User: The target is an archaeal thioredoxin domain-containing protein.

Target sequence: MAQTEKVQELSNNGSFDKFILKGIALVDFYADWCMPCLIMAPIMEELSEKFKGRIKFGKLNVDEGSNLAQKYQVSSIPNMILFKNGQVIRRFVGSQSADDFEDKLRKFV

Starting nanobody, numbered sequentially along its chain: QLQLVESGGGLVQAGGSMRLSCAASRNVIIPAMGWHRQAPGKQRELVAKIFDGKAEYADSVKGRFTISRDNTKNTVYLQMNSLKVEDTAVYYCAAFAAEDNRIYWGQGTQVTVSS

The predicted pose of the binder on its target:
């Protein structure tokens, strides 16, 4: 199933910084050992289709990108951070329903 | 508020061994614990983690480092053998608490490996 992902895996090799630089990007900070994060993953994939062309969807594993988690002060996961042109404009902490999250995201497009 | 208290660390000669410990301040459910490190001028990196009894290691430490855990004390250990100068770093304990889905970090302990 990984080959059909619409949510891009990011890392601290520069791909994160390039991803958030321009436009609107939503990044899901997660870990493999985080049960609520696993529940959130399919919701992020669903919403990435609904917002295709308007919001870029990415994810960052906090075990592999702990410096980025530190930089953006991610202390709870799942933590979805919305960026506009490289700047944090909103944070969504904890599990979100697909319908509620869609409504929240529409305010930024 | 959960606190993580690291102990161990200090100065050791290359080829030597050192053991780090990290204890959680409260008896709560902590599904995952681990160790990260940050060398001078480098980004913080995962060293080892333990989740559901399974250990995972960075390639650079496999075969030399062993993570283990005493669940009755919420304490995680890092046994470091065959130490190299490049293992010099501040080592940070990390723990994930199930009750609040938060990642907690220790204050760090310096490990210095001299040639």
């Amino acid at each position: 199933m990984a080959q059909t992902e619409k949510v891009q895996e990011l890392s601290n090799n520069g791909s994160f910084d390039k991803f958030i630089l321009k436009g609107i990007a939503l990044v899901d900070f997660y870990a493999d050992w985080c049960m609520p994060c696993l529940i959130m993953a399919p919701i992020m994939e669903e919403l990435s289709e609904k917002f295709k062309g308007r919001i870029k969807f990415g994810k960052l594993n906090v075990d592999e990108g702990s410096n980025l988690a530190q930089k953006y002060q991610v202390s709870s996961i799942p933590n979805m951070i919305l960026f506009k042109n490289g700047q944090v404009i909103r944070r969504f902490v904890g599990s979100q329903s697909a319908d509620d999250f869609e409504d929240k995201l529409r305010k930024f497009v | 508020q959960l606190q993580l208290v690291e102990s161990g660390g200090g100065l050791v000669q290359a080829g030597g061994s050192m053991r780090l410990s990290c204890a959680a301040s409260r008896n709560v459910i902590i599904p995952a614990m681990g160790w990260h490190r940050q060398a001078p001028g480098k980004q913080r990196e995962l060293v080892a983690k333990i989740f559901d009894g399974k250990a995972e290691y960075a390639d650079s430490v496999k075969g030399r480092f062993t993570i283990s855990r005493d669940n009755t004390k919420n304490t995680v250990y890092l046994q470091m053998n065959s130490l190299k100068v490049e293992d010099t770093a501040v080592y940070y304990c990390a723990a994930f608490a199930a009750e609040d889905n938060r990642i907690y970090w220790g204050q760090g302990t310096q490990v210095t490996v001299s040639s």

All structures and binding changes here come from computational prediction, not from laboratory measurement.

I only have budget for variants that improve binding. Does F96I qualify?

Model: It doesn't; predicted binding goes down. Phe96, in the binder's CDR3 loop, packs against the target's Trp33, Cys34 and Ile77. With isoleucine there, the nanobody has no reliable pose, which suggests that a smaller, branched side chain cannot cover this hydrophobic patch as the ring does. The starting design remains the baseline.

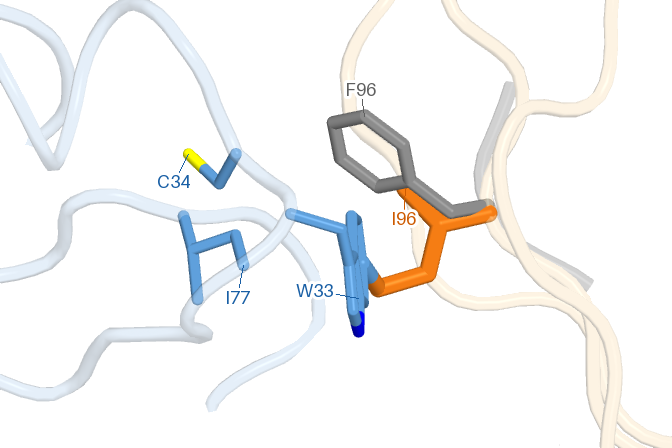
F96I beside target Trp33, Cys34 and Ile77, with the old side chain gray, the new one orange and the target's residues blue. Here and below, any dashes link polar atoms that lie close in one sampled model; a bond that most other predictions lack is treated as absent in the text.

User: Does F51Y/A55T undermine what the baseline already does well?

Model: No, it builds on it, with better predicted binding. In CDR2, Tyr51 keeps the old ring's contact with target Trp33 and also reaches target Asp32, a polar neighbor that may suit its hydroxyl. Binder position 55 makes no steady contact before or after.

Elsewhere, binder Lys49 gains a salt bridge to target Asp32 and packing against Asp63, while binder Glu56 comes near the like charge of Asp32. Binder Arg102 and Trp105 lose their packing against target Ser75 and Ser66, respectively. Neither replacement can be credited alone, and both enter the baseline.

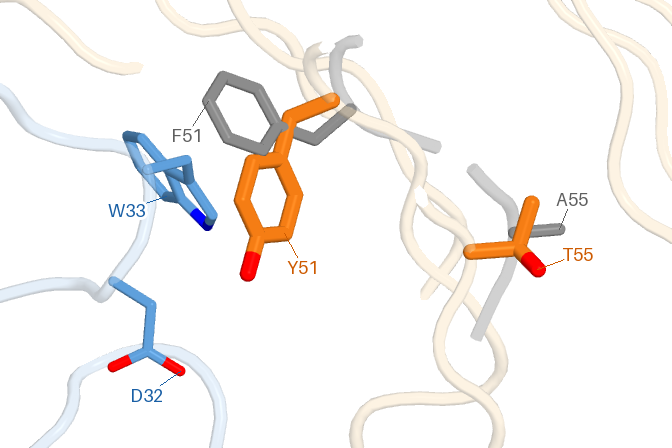
F51Y/A55T, shown with target Asp32 and Trp33.

User: Which direction does binding move with N101D?

Model: Downward, in the prediction. At this CDR3 position, asparagine and aspartate make the same backbone hydrogen bond to target Ile77, so the contacts don't explain the drop. A negative charge may be costly here without a partner. Asn101 stays.

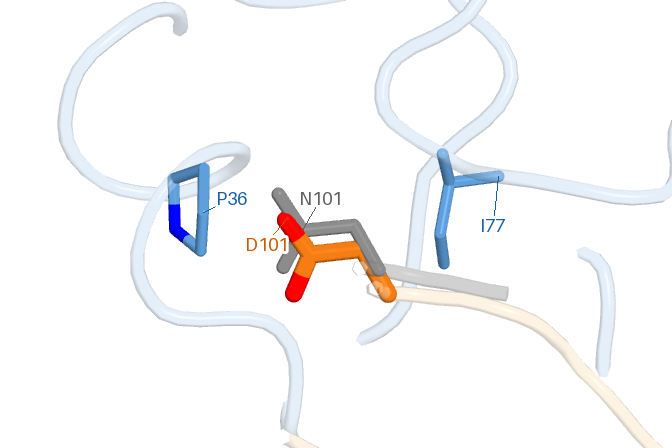
N101D near target Pro36 and Ile77.

User: Does R102K/I103W earn a place in my budget?

Model: It doesn't; computed binding falls sharply. In the baseline's CDR3, Arg102 hydrogen-bonds to target Ser75, while Ile103 rests against target Trp33 and Ile77 and pairs its backbone with Ser75. The variant cannot be placed with confidence. Tryptophan may fit poorly in the space isoleucine occupies, but this round cannot separate the two replacements.

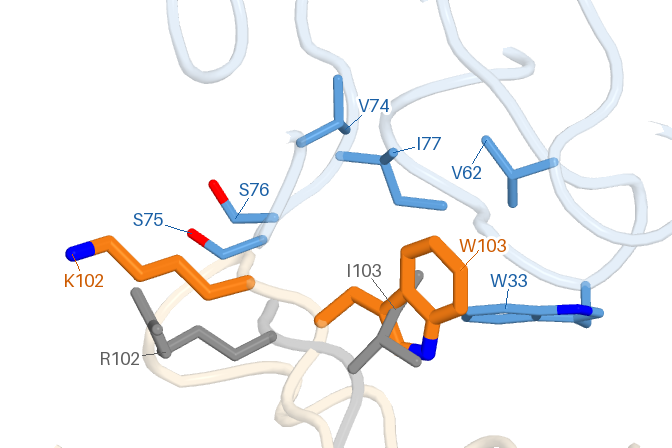
R102K/I103W among target Trp33, Val62, Ser75, Ser76 and Ile77.

User: Does F96V/N101R undermine the baseline's strengths?

Model: Yes, it is predicted to undermine them badly. No dependable pose remains to preserve binder Phe96's packing against target Trp33, Cys34 and Ile77, or binder Asn101's backbone bond to Ile77. Losing the ring is a plausible cause, given F96I, though the arginine may contribute.

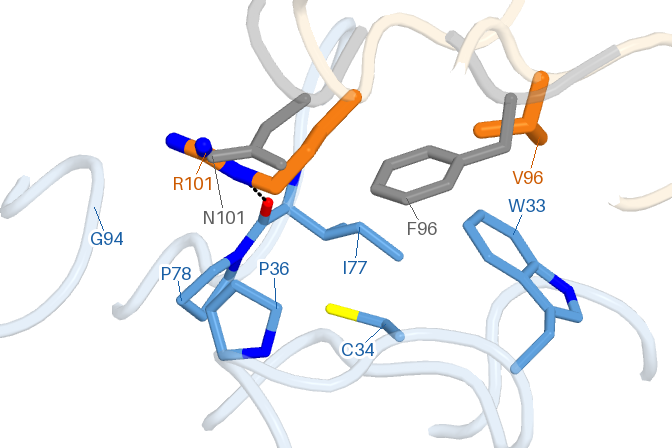
F96V/N101R with target Trp33, Cys34, Pro36 and Ile77.

User: Which way does binding go with F96L?

Model: Steeply downward, as modelled. Leucine keeps binder position 96 hydrophobic, yet it gives no convincing arrangement against target Trp33, Cys34 and Ile77. Hydrophobicity alone appears insufficient, and the patch probably needs the reach and flat face of phenylalanine, which stays in the baseline.

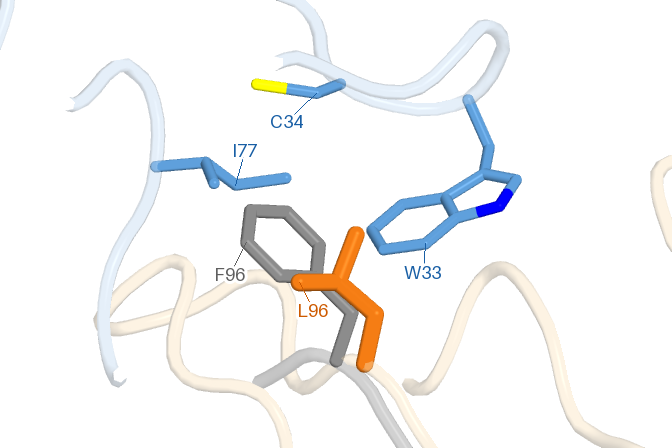
F96L facing target Trp33, Cys34 and Ile77.

User: Does I103Q qualify as an improvement?

Model: It doesn't; expected binding drops a long way. Binder Ile103 lays a nonpolar side chain against target Trp33 and Ile77, and with glutamine the pose becomes uncertain. A likely reason is that a flexible, polar amide gives up water there without getting good packing in return.

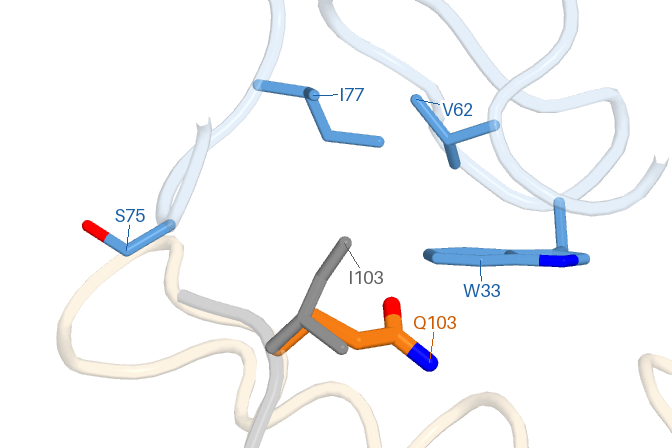
I103Q laid onto the baseline's pose, with target Trp33, Val62, Ser75 and Ile77.

User: Does K49D undercut what the baseline does well?

Model: Yes, predicted binding suffers severely. Lys49, in CDR2, forms salt bridges with target Asp32 and Asp63 and lies against Trp33 and Asp63. The variant has no trustworthy pose. Reversing the charge puts a short, acidic side chain near two target acids, presumably turning attraction into repulsion. Lys49 is kept.

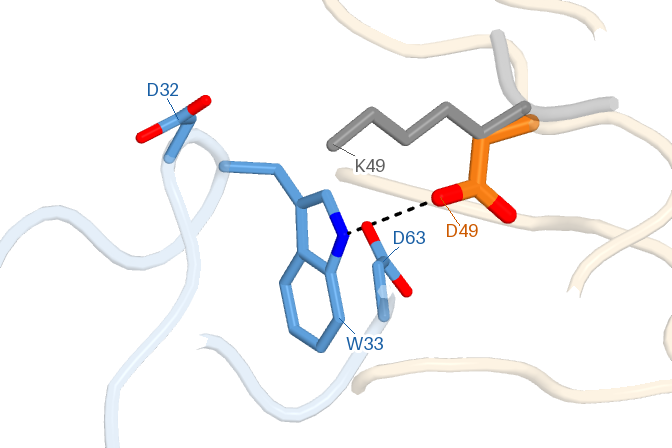
K49D with target Asp32, Trp33 and Asp63.

User: Where does A32V/Y51F take binding?

Model: Far downward, by the prediction. Ala32 in CDR1 touches target Trp33, and binder Tyr51 touches target Asp32 and Trp33. After the replacements, no clear binding mode emerges. The starting design does dock with Phe51, which casts some suspicion on the branched valine beside Trp33, but this round doesn't isolate it.

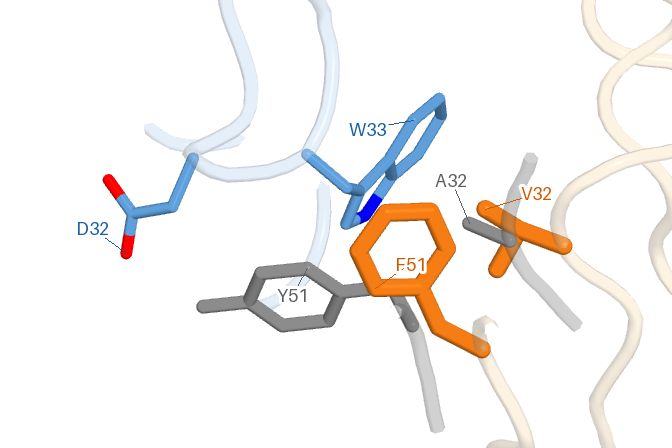
A32V/Y51F beside target Asp32 and Trp33.

User: On the same budget, does I103Y qualify?

Model: It doesn't; modelled binding goes down. Binder Tyr103 keeps the contact with target Trp33 and the backbone bond to Ser75, adds packing against Val62 and a hydrogen bond to Asp63, but loses Ile77. In the framework, His36 and Trp105 pick up contacts with target Asp63 and Ser66, respectively, while binder Lys49 stops packing against Asp63. The added contacts apparently do not repay the lost ones, so Ile103 stays.

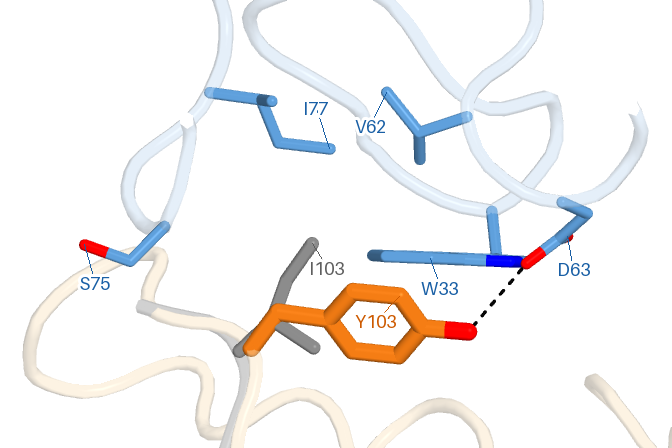
I103Y among target Trp33, Val62, Asp63, Ser75 and Ile77.

User: Does I103L undermine the baseline?

Model: Yes, and the predicted loss is large. Where binder Ile103 meets target Trp33 and Ile77 and bonds to the Ser75 backbone, leucine yields no reliable complex. The two side chains are the same size but branch at different carbons, so the site seems sensitive to exact shape.

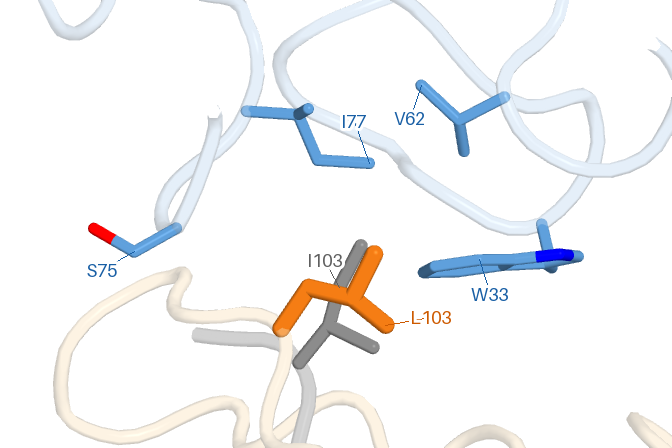
I103L with target Trp33, Val62, Ser75 and Ile77.

User: Which direction does binding move with E56K/F96V?

Model: Sharply downward, as computed. Glu56 in CDR2 sits near target Asp32, so lysine could in principle relieve a repulsion. But F96V removes the ring that covers target Trp33, Cys34 and Ile77, and the variant has no settled pose. The missing ring is the likelier cause, and the effect of E56K alone is unknown. Neither is carried forward.

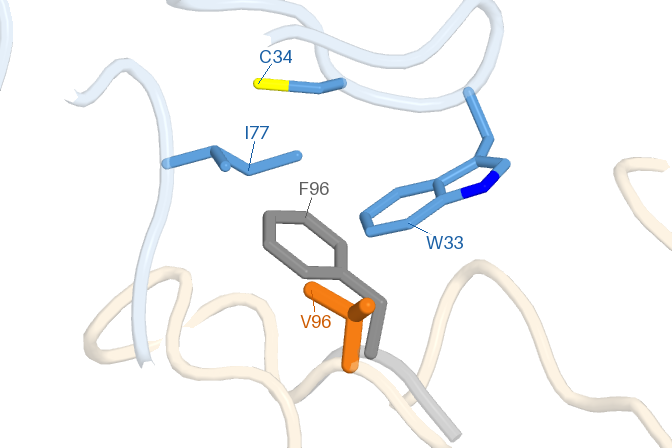
The F96V replacement beside target Trp33, Cys34 and Ile77.

User: Is N101W/R102K an improvement I can spend on?

Model: It isn't; predicted binding declines. Binder Trp101 retains the backbone bond to target Ile77 and adds packing against Pro36. Binder Lys102 leans on target Ser76 but lacks arginine's hydrogen bond to Ser75. That loss may outweigh the new packing, or the tryptophan may carry its own cost.

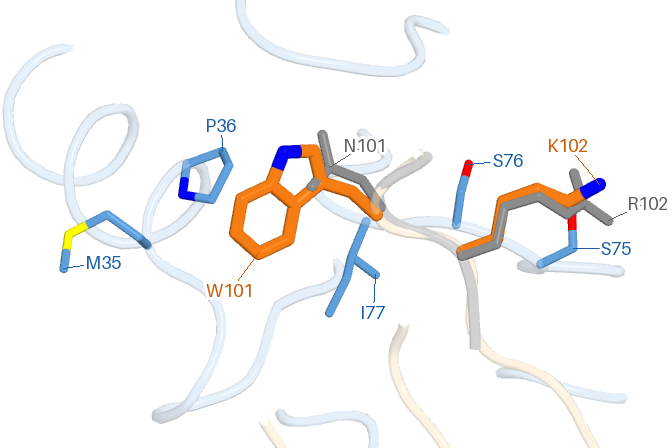
N101W/R102K near target Met35, Pro36, Ser75, Ser76 and Ile77.

User: Does Y51I/N101W work against the baseline?

Model: Yes, expected binding is far weaker. Binder Tyr51's contacts with target Asp32 and Trp33, and binder Asn101's bond to target Ile77, give way to an uncertain pose. Since Trp101 is compatible with docking in the previous round, losing the aromatic ring at binder position 51 is the more probable problem.

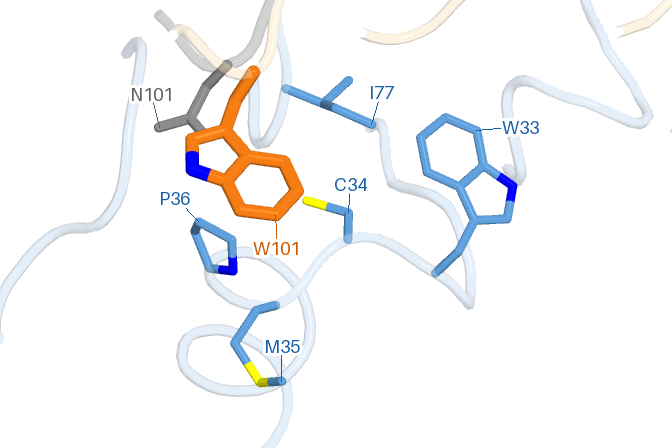
The N101W replacement with target Trp33, Cys34, Met35, Pro36 and Ile77.

User: Which way does A32L/Y51F shift binding?

Model: A long way downward, in the model. Binder Ala32 and Tyr51 both contact target Trp33, and changing them together again leaves no credible pose. Leucine may sit awkwardly there, or the tyrosine hydroxyl may be missed near target Asp32. Because A32V also comes paired with Y51F, neither round separates the two positions.

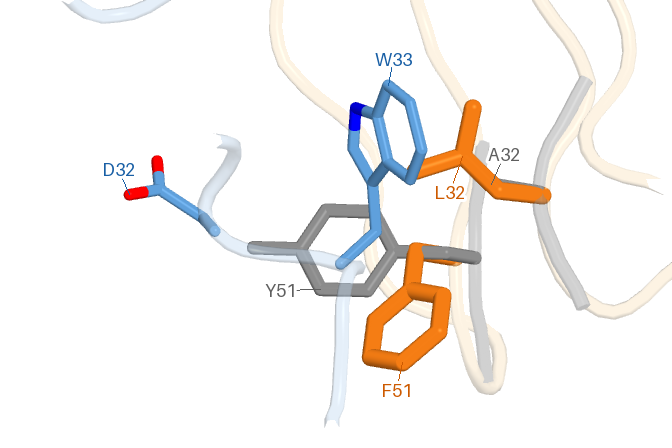
A32L/Y51F laid onto the baseline's pose, with target Asp32 and Trp33.

User: Does I103T qualify for my budget?

Model: It doesn't; computed binding falls steeply. Binder Ile103's packing against target Trp33 and Ile77 and its backbone bond to Ser75 give way to an unresolved pose. Threonine shares isoleucine's branch next to the backbone but is shorter and polar, so it probably offers this patch too little nonpolar surface. The baseline is unchanged.

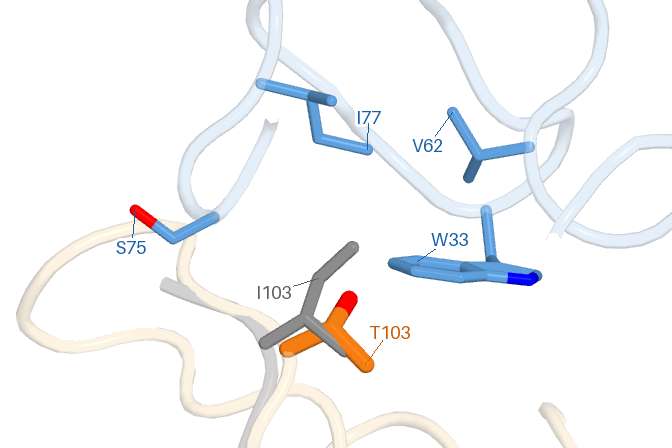
I103T with target Trp33, Val62, Ser75 and Ile77.

User: Does A32K/N101Q undermine what the baseline does well?

Model: No, it builds on it; predicted binding goes up. Binder Lys32 keeps alanine's contact with target Trp33 and adds a salt bridge to Asp63. Lysine plausibly suits both, since its carbon chain can lie along a ring while its charged tip reaches an acid. Binder Gln101 keeps the backbone bond to target Ile77 and now touches Pro36.

Binder Lys49 loses its salt bridge to target Asp32, but binder Glu56 is also no longer close to that like charge. The gain belongs to the pair, and both replacements join the baseline.

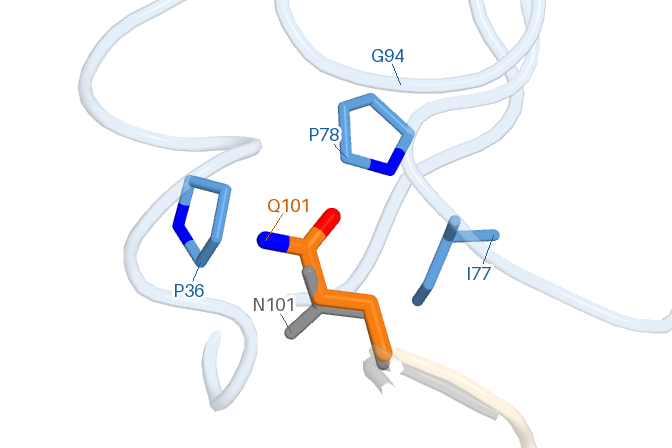
The N101Q replacement near target Pro36, Ile77, Pro78 and Gly94.

User: Which direction does binding move with Q101T?

Model: Upward, in the prediction. Binder Thr101 gives up glutamine's contact with target Pro36 but keeps the backbone bond to Ile77 and adds hydrogen bonding to Ser76, involving both backbone and side chain. Framework Arg44 also comes to rest against target Gln70. A short side chain bearing a hydroxyl seems well matched to the serine in this target loop. Thr101 enters the baseline.

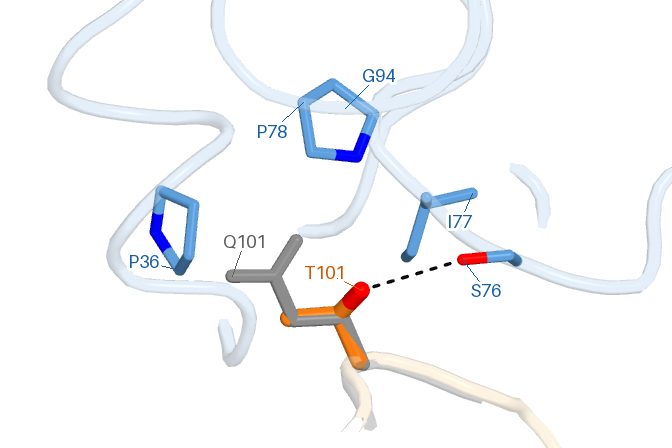
Q101T among target Pro36, Ser76, Ile77, Pro78 and Gly94.

User: Does T101V/I103V qualify as an improvement?

Model: It doesn't; modelled binding drops sharply. Binder Thr101's bonds to target Ser76 and Ile77, and binder Ile103's contacts with target Trp33, Ser75 and Ile77, are replaced by an unreliable pose. Valine swaps threonine's hydroxyl for a methyl group and is a carbon short of isoleucine. Lost hydrogen bonding, looser packing or both could be responsible, and neither replacement is kept.

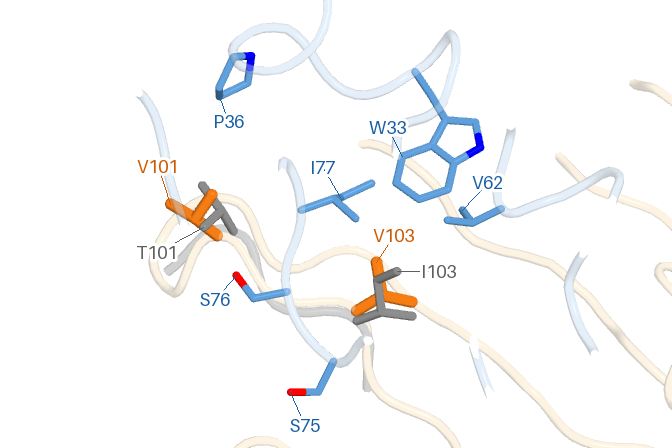
T101V/I103V laid onto the baseline's pose, with target Trp33, Pro36, Ser75, Ser76 and Ile77.

User: Which design comes out best overall, and what does this target want from a binder?

Model: The best carries A32K/F51Y/A55T/N101T relative to the start. Its predicted binding is far better than the starting design's, and its interface is modelled with confidence.

Final sequence: QLQLVESGGGLVQAGGSMRLSCAASRNVIIPKMGWHRQAPGKQRELVAKIYDGKTEYADSVKGRFTISRDNTKNTVYLQMNSLKVEDTAVYYCAAFAAEDTRIYWGQGTQVTVSS

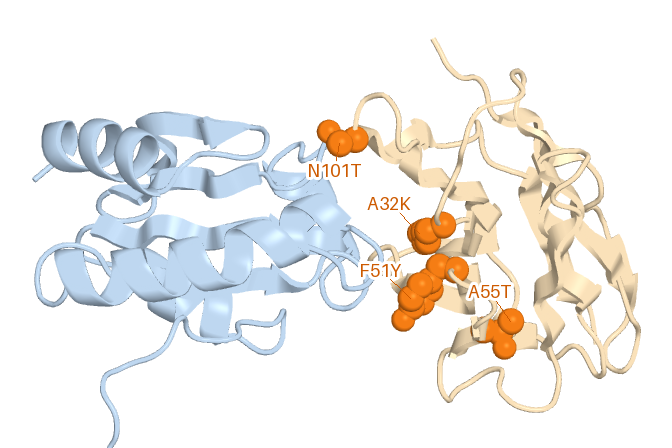
The whole final complex, with the target pale blue, the binder pale orange and the side chains that differ from the start as orange spheres.

The predictions favor a closely fitted hydrophobic core over target Trp33 and Ile77, made by binder Phe96 and Ile103. Aliphatic substitutes at 96 fare poorly, as does every alternative tried at 103, even leucine. Beside this core, they favor CDR3 backbone bonds to target Ser75 and Ile77, with threonine at binder position 101 to engage Ser76.

They also favor positive charge toward target Asp63, from binder Lys32 and Lys49, and a tyrosine ring at binder position 51 against Trp33, although Lys32 and Tyr51 each arrive alongside another replacement. Framework Gln43, Arg44 and Leu46 extend the interface across target Asp63, Ser66, Asn67 and Gln70, but no round varies them.

The predictions argue against aspartate at binder positions 49 and 101, and against pairing valine or leucine at 32 with Phe51. Extra contacts alone are no guide, since a bulkier side chain can touch more of the target and still lower predicted binding.